# Designing a nanobody against a LexA repressor DNA-binding domain-containing protein

The target is a LexA repressor DNA-binding domain-containing protein from Chloroflexota.

Target sequence: MTTSMPRRMQPITRKVYIFVRDYIHDNRRSPTLREIGNACYISHTSVIRHLDKLEGMGWLEREPNMPRSMRLGDLAPDAD

Starting nanobody, numbered sequentially along the chain: QVQLQESGGGLVEAGGSLRLSCLGSGLIISDYGMGWFRQAPGKEREFVASINASGDRTNYADSVKGRFTISRDNAKNTVYLQMSSLKPEDTAVYYCAGTLRSFRTVWGQGTQVTVSS

Predicted complex (target, then binder):
Amino acid sequence: MTTSMPRRMQPITRKVYIFVRDYIHDNRRSPTLREIGNACYISHTSVIRHLDKLEGMGWLEREPNMPRSMRLGDLAPDAD
Amino acid sequence: QVQLQESGGGLVEAGGSLRLSCLGSGLIISDYGMGWFRQAPGKEREFVASINASGDRTNYADSVKGRFTISRDNAKNTVYLQMSSLKPEDTAVYYCAGTLRSFRTVWGQGTQVTVSS
């Protein structure tokens, strides 16, 4: 069956978001892909996949091919 | 019960304009970032535009930059999507969304936009 409705967020995708949010808050800069992978115990490829999903949801924004360019998006639950 | 209701869709010729509205009920949308998404038949839902709670920051998908403008009117508890220079590729059901602090996304029912060539 084809669905037009958004799927529920995977727990690991939420974990990635929370780590990025907290890292930015605590360090005043975004984490690298390696830092995310180490903290969340997931592969480099998995980190990219979850970041792409968070960007597509409007929860994160970043510049392609630029390290430490992540920031919270307008639709993030903590976007103030 | 928290709800979002889209309106303003319809049939329009290429190059035309439409303004979509998203009215909140049971939710004070000025407390939240809000956004628009769209889904064409046989395709996955895609991000279109977003606006933060204070309204001073917006973001757009590359495919709509310069043509679409998101805005909010907190007095009316409403978010808008002004669409200009419409193309047949913009044909889709457009959904309004906001994210609650519980990480739950609230979606509207959608409004159909059809752009004829």

All structures and outcomes here are computed rather than measured, and real binding may differ.

## Round 1

With serine in place of Asn52 in CDR2 and methionine in place of Thr105 in CDR3, the mutant looks like an improvement in predicted binding. Thr105 only grazes the target's Trp59, whereas methionine lies against both Trp59 and Met57. Ser52 largely gives up asparagine's contact with target Asp74, and the binder's Thr99 gains a hydrogen bond to Trp59. Better hydrophobic cover is plausible, but the mutations cannot be credited separately. Both enter the working design.

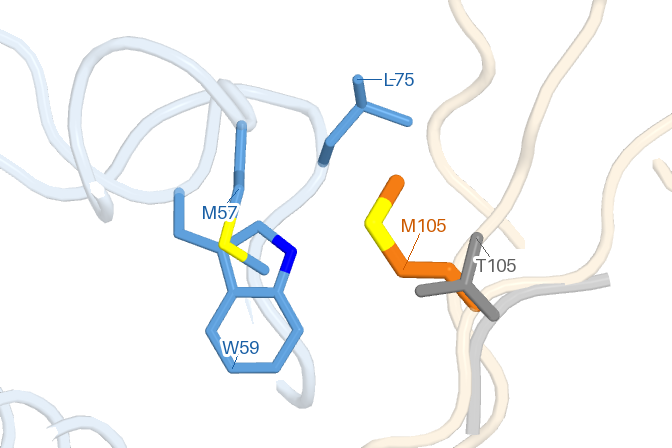
Methionine in place of Thr105 near Met57, Trp59 and Leu75, with the old side chain gray, the new one orange and target residues blue. Each close-up shows one of several predicted models, with close polar atoms joined by dashes; a bond that most other predictions lack is treated as absent in the text.

## Round 2

With leucine in place of Phe103 in CDR3, predicted binding comes out weaker than for the working design. Leucine touches the same target residues, Arg14, Tyr17, Ile18, Trp59 and Pro77, and the binder's Arg101 even gains a salt bridge to Asp78. I suspect the flat aromatic ring fills this site better. Phe103 stays.

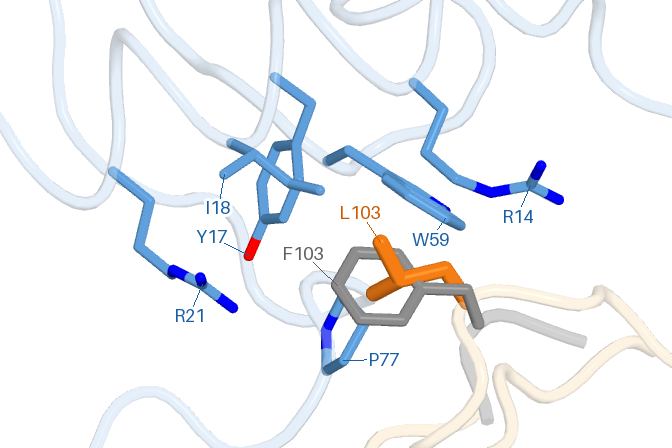
Leucine in place of Phe103, among target Arg14, Tyr17, Ile18, Trp59 and Pro77.

## Round 3

Introduced together, threonine in place of Gly33 in CDR1 and tyrosine in place of Phe103 are a large predicted setback. The complex can no longer be modelled reliably. Threonine might crowd the target's Asp74 and Leu75, which glycine just brushes, or tyrosine's hydroxyl might fit poorly in the phenylalanine site. Neither is kept.

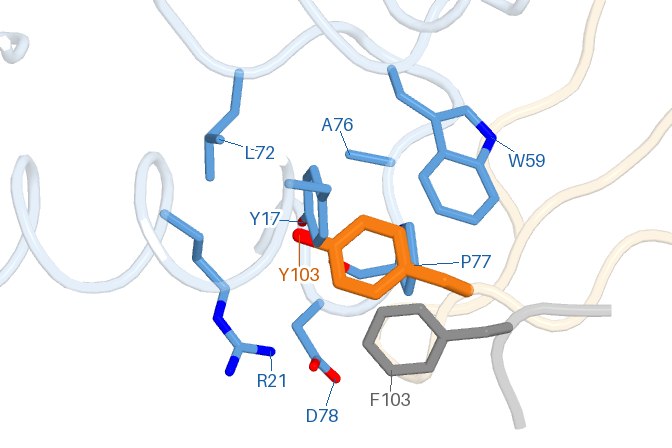
Tyrosine in place of Phe103, laid onto the earlier pose near target Tyr17, Arg21, Trp59 and Pro77.

## Round 4

For serine in place of Ile28, predicted binding strength seems level with the working design. Neither side chain at this CDR1 position makes steady contact with the target, which probably explains the indifference. Ile28 stays.

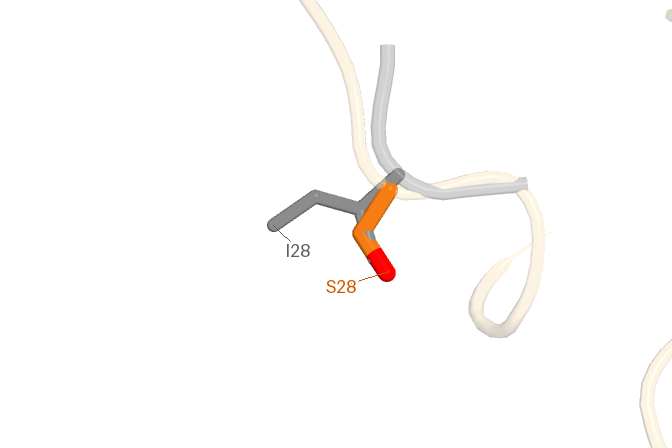
Serine in place of Ile28, with no target residue close enough to draw.

## Round 5

Applied to the working design, isoleucine in place of Met105 is predicted to favor binding. It retains the contacts with target Met57 and Trp59, and adds both packing and a backbone-to-backbone hydrogen bond with Arg7. In the binder's framework, Trp107 picks up Met57 while Phe47 loses Gly58. A β-branched residue favors an extended backbone, which may help the pairing with Arg7. Ile105 is carried forward.

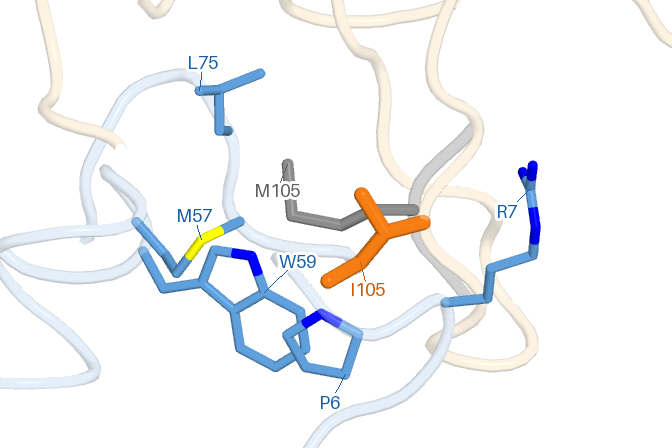
Isoleucine in place of Met105, beside target Arg7, Met57 and Trp59.

## Round 6

The mutant with aspartate in place of Ser50 in CDR2 looks like a big step backward in the prediction, with no trustworthy binding mode. Serine hydrogen-bonds to the target's Asp74 and sits against Leu75. A carboxylate here would probably repel the former and be poorly solvated beside the latter. Ser50 stays.

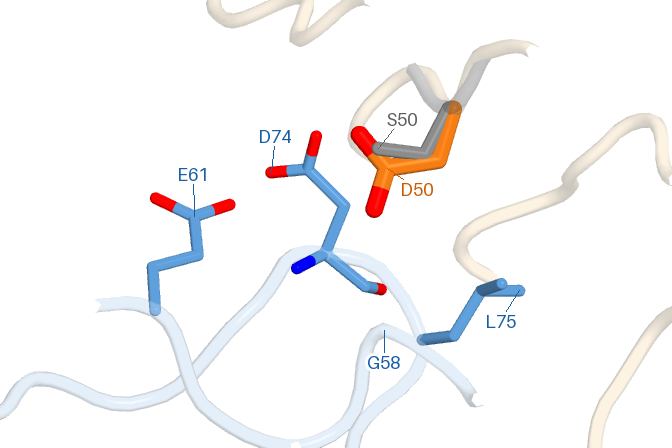
Aspartate in place of Ser50, laid onto the earlier pose near target Asp74 and Leu75.

## Round 7

With glutamate in place of Gly35 in CDR1 and alanine in place of Ser50, predicted binding comes out far weaker, and the nanobody's placement is uncertain. Alanine lacks the hydroxyl that bonds to target Asp74, while glutamate brings bulk and charge where glycine skims Leu75. Either could be responsible, and both are dropped.

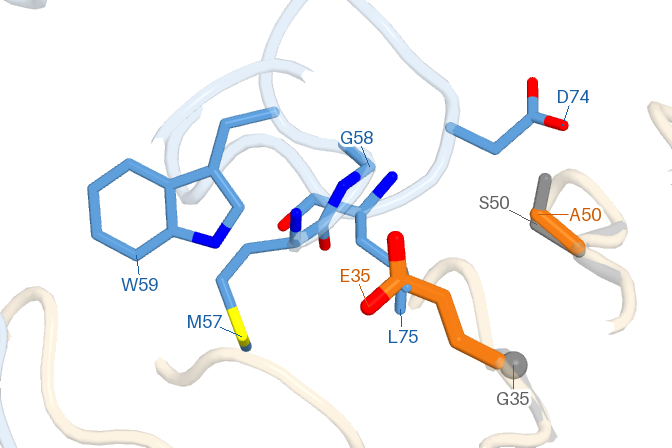
Alanine in place of Ser50 and glutamate in place of Gly35, laid onto the earlier pose near target Asp74 and Leu75.

## Round 8

Introduced into CDR3, glutamate in place of Arg104 is a neutral change for predicted binding. The arginine hardly meets the target's Arg7, whereas glutamate forms a salt bridge with it. That sounds attractive, but an ion pair often only repays the cost of shedding water. The mutation is not adopted in this round.

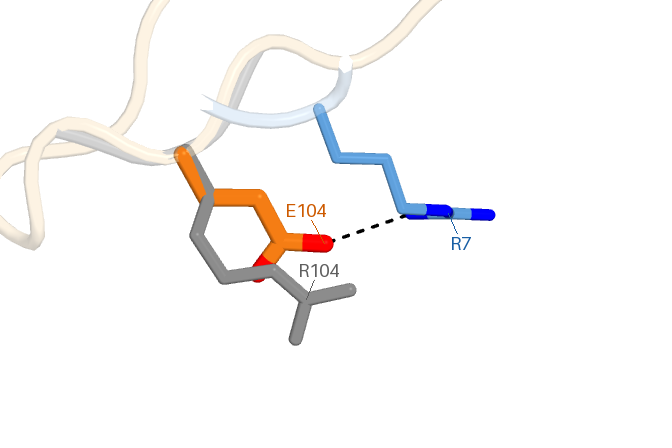
Glutamate in place of Arg104, beside target Arg7.

## Round 9

For proline in place of Asp31 in CDR1 together with glutamate in place of Arg104, predicted binding strength seems higher than for the working design. Glu104 again pairs with target Arg7, and neither residue at 31 steadily touches the target. In the framework, Gln39 gains a hydrogen bond to target Ser4, Arg45 settles against that serine, and Phe47 regains Gly58.

Since Glu104 alone is neutral, proline appears to tip the balance, by itself or in concert with it, perhaps by stiffening CDR1. Both are carried forward.

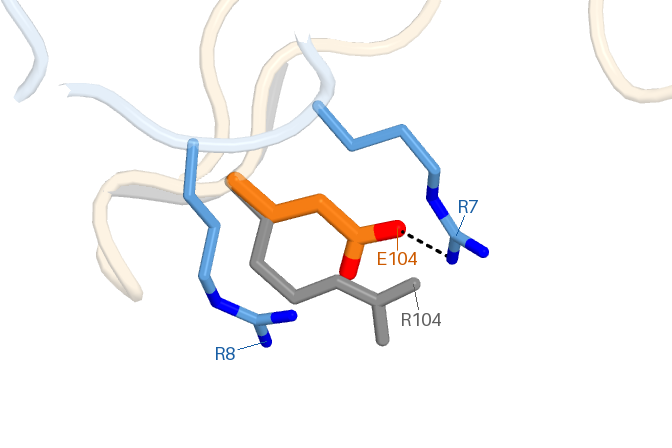
Glutamate in place of Arg104, near target Arg7 and Arg8.

## Round 10

Applied to CDR3, phenylalanine in place of Gly98 is predicted to be binding-neutral. Despite its size, the ring only brushes target Leu75, as glycine does. The binder also loses packing from Arg45 to Ser4, Ser50 to Leu75 and Trp107 to Pro6, at no evident net cost. Gly98 stays.

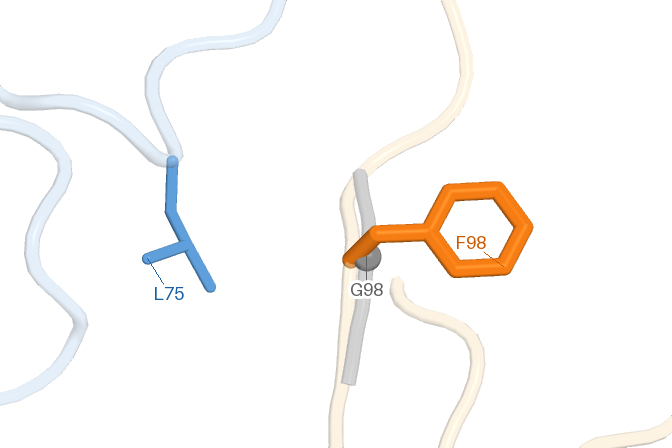
Phenylalanine in place of Gly98, near target Leu75.

## Round 11

The mutant with alanine in place of Gly33 looks like a major step backward in predicted binding. The new methyl rests on target Leu75 and the binder's Glu104 reaches Arg8, but Gln39 and Arg45 lose their hold on Ser4. My reading is that even a methyl shifts how the nanobody sits, or that the loop needs glycine's backbone freedom. Gly33 stays.

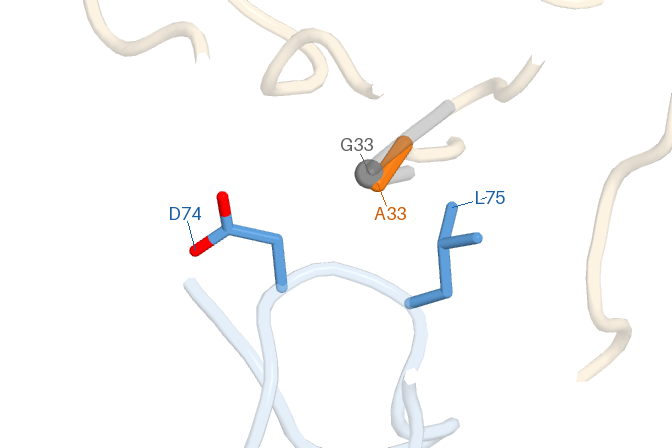
Alanine in place of Gly33, beside target Asp74 and Leu75.

## Round 12

With lysine in place of Ser52 and leucine in place of Phe103, predicted binding comes out weaker. Lysine lies against target Asp74, which serine only grazes, but forms no salt bridge. Leucine again keeps the ring's neighbors. The binder's Asn59 gains a hydrogen bond to Asp74 but loses packing with Glu61, and Arg45 and Phe47 lose theirs with Ser4 and Gly58. Leucine is already unfavorable alone, so lysine's own effect is unclear. Neither is kept.

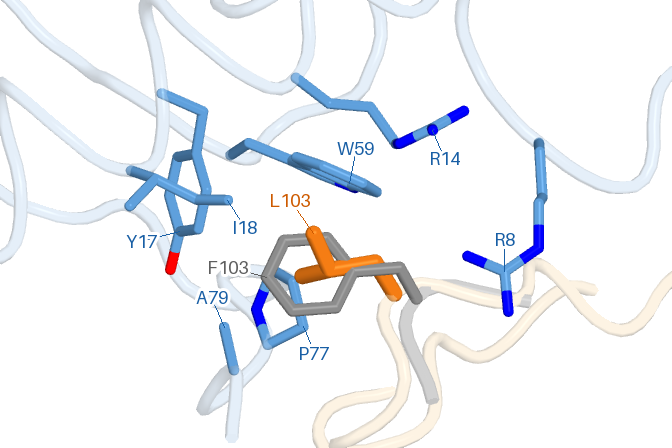
Leucine in place of Phe103, surrounded by target Arg14, Tyr17, Ile18, Trp59 and Pro77.

## Round 13

Introduced together, methionine in place of Gly35 and histidine in place of Ser50 are a severe predicted setback, leaving no dependable model of the complex. Both put larger side chains near target Leu75, and histidine replaces the hydroxyl that bonds to Asp74. Crowding is a reasonable guess. Both are dropped.

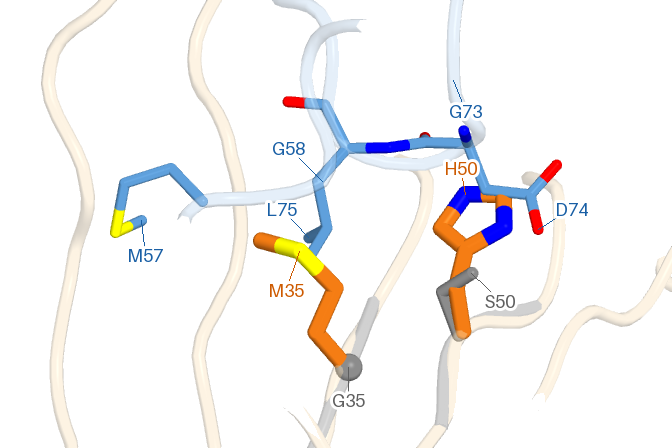
Histidine in place of Ser50 and methionine in place of Gly35, laid onto the earlier pose near target Asp74 and Leu75.

## Round 14

For serine in place of Thr58 in CDR2 with valine in place of Ile105, predicted binding strength seems lower. Either residue at 58 merely skims target Asp74. Valine keeps the backbone bond to Arg7 and the contact with Met57, but loses packing against Arg7 and Trp59. Elsewhere in the binder, Trp107 loses its packing with Pro6, and Arg101 gains a salt bridge to Asp80. Valine's shorter reach is the likelier cause, though it is not tested alone. Neither is kept.

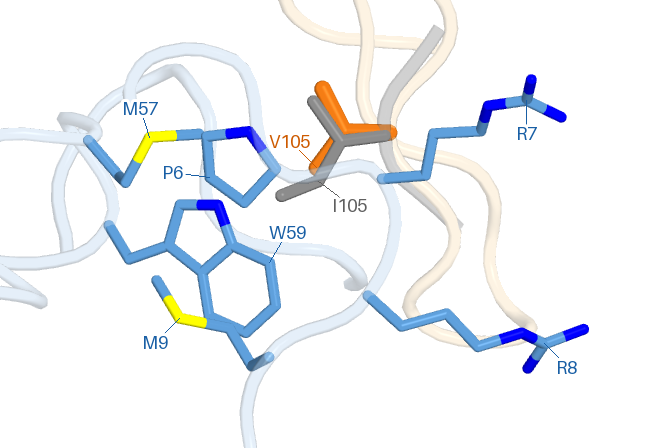
Valine in place of Ile105, near target Arg7, Met57 and Trp59.

## Round 15

Applied to CDR2, histidine in place of Ile51 and tyrosine in place of Asn59 are predicted to disfavor binding strongly, and the docking becomes unreliable. Ile51 scarcely contacts target Asp74 and typically points into a nanobody's core, so histidine may unsettle the loop. Tyrosine may also be too large where Asn59 meets target Glu61. Both are dropped.

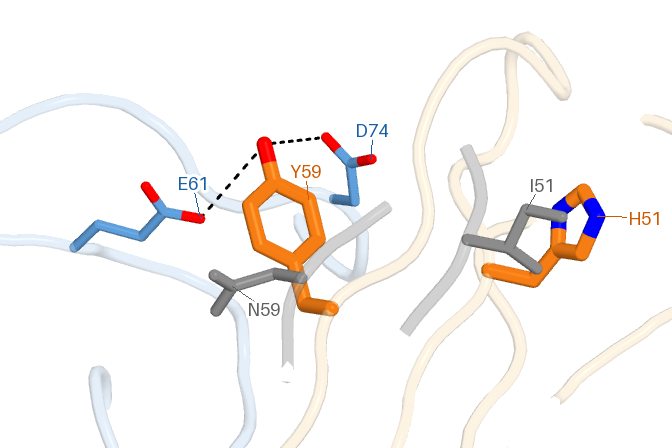
Tyrosine in place of Asn59 and histidine in place of Ile51, near target Glu61 and Asp74.

## Round 16

The mutant with proline in place of Gly33 looks like a large step backward in predicted binding. Like alanine, proline presses on target Leu75, while Gln39 and Arg45 lose contacts with Ser4. The binder's Phe47 also shifts from Gly58 to Leu75. Again, a side chain here seems to disturb the wider fit, so glycine stays.

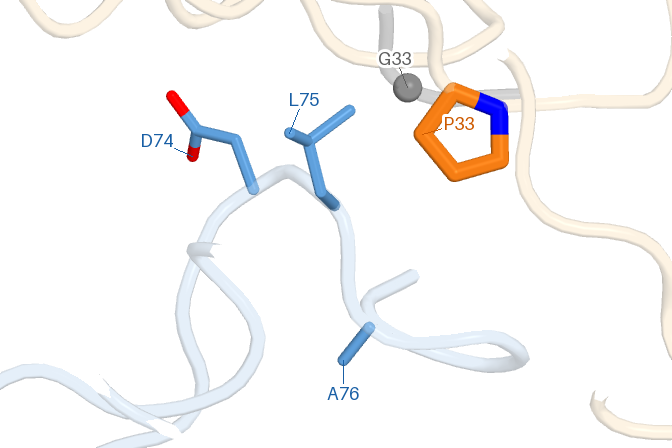
Proline in place of Gly33, beside target Asp74, Leu75 and Ala76.

## Round 17

With arginine in place of Gly33, predicted binding comes out far weaker, and no convincing arrangement emerges. The nearby target Asp74 might seem a natural partner, but a position that rejects even alanine is unlikely to accommodate arginine. Gly33 stays.

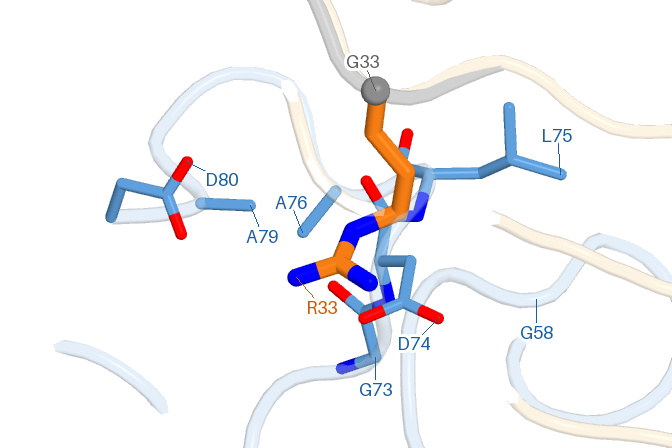
Arginine in place of Gly33, laid onto the earlier pose near target Asp74, Leu75 and Asp80.

## Round 18

Introduced together, phenylalanine in place of Gly35 and leucine in place of Ser50 are a large predicted setback, with the binding mode unresolved. Hydrophobic groups might suit target Leu75 in principle, but these probably lack room, and leucine cannot make serine's hydrogen bond to Asp74. Neither is kept.

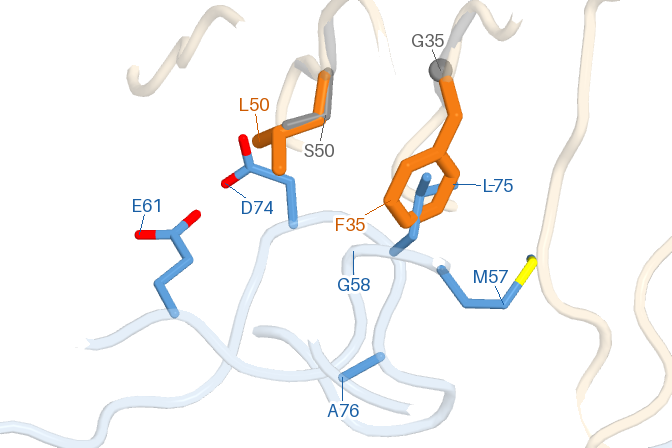
Leucine in place of Ser50 and phenylalanine in place of Gly35, laid onto the earlier pose near target Asp74 and Leu75.

## The final design

The best design is the one from round 9, carrying Pro31, Ser52, Glu104 and Ile105. It is predicted to bind far better than the starting nanobody, and its interface is modelled with confidence.

Final sequence: QVQLQESGGGLVEAGGSLRLSCLGSGLIISPYGMGWFRQAPGKEREFVASISASGDRTNYADSVKGRFTISRDNAKNTVYLQMSSLKPEDTAVYYCAGTLRSFEIVWGQGTQVTVSS

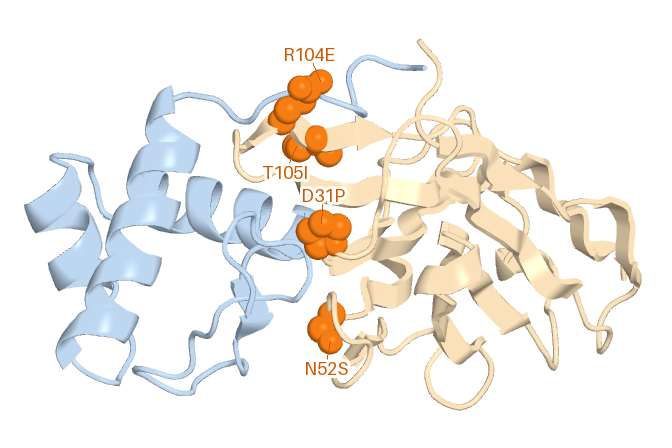
The final complex, with the target pale blue, the binder pale orange and side chains that differ from the start as orange spheres.

## What this target wants

The predictions favor hydrophobic CDR3 side chains on either side of the target's Trp59. Position 103 prefers phenylalanine to leucine in the site it shares with Arg14, Tyr17, Ile18 and Pro77. Position 105 does best with isoleucine, which reaches Met57 and Trp59 while its backbone pairs with Arg7. Thr99 adds hydrogen bonds to Trp59 and the Leu75 backbone. Glu104 complements Arg7, but its predicted benefit appears only alongside Pro31.

The framework contributes too: Phe37 covers target Met57 and Leu75, Phe47 meets Gly58, and Gln39, Arg45, Tyr95 and Trp107 hold the stretch from Ser4 to Pro6.

Opposite the target's Asp74 and Leu75, the models favor small residues: glycine at 33, hydrogen-bonding serine at 50 and probably glycine at 35, although that position only ever changes together with 50. Avoid side chains at 33, an acid at 50, and added bulk at the 35 and 50 pair. A new contact or salt bridge does not by itself make predicted binding stronger.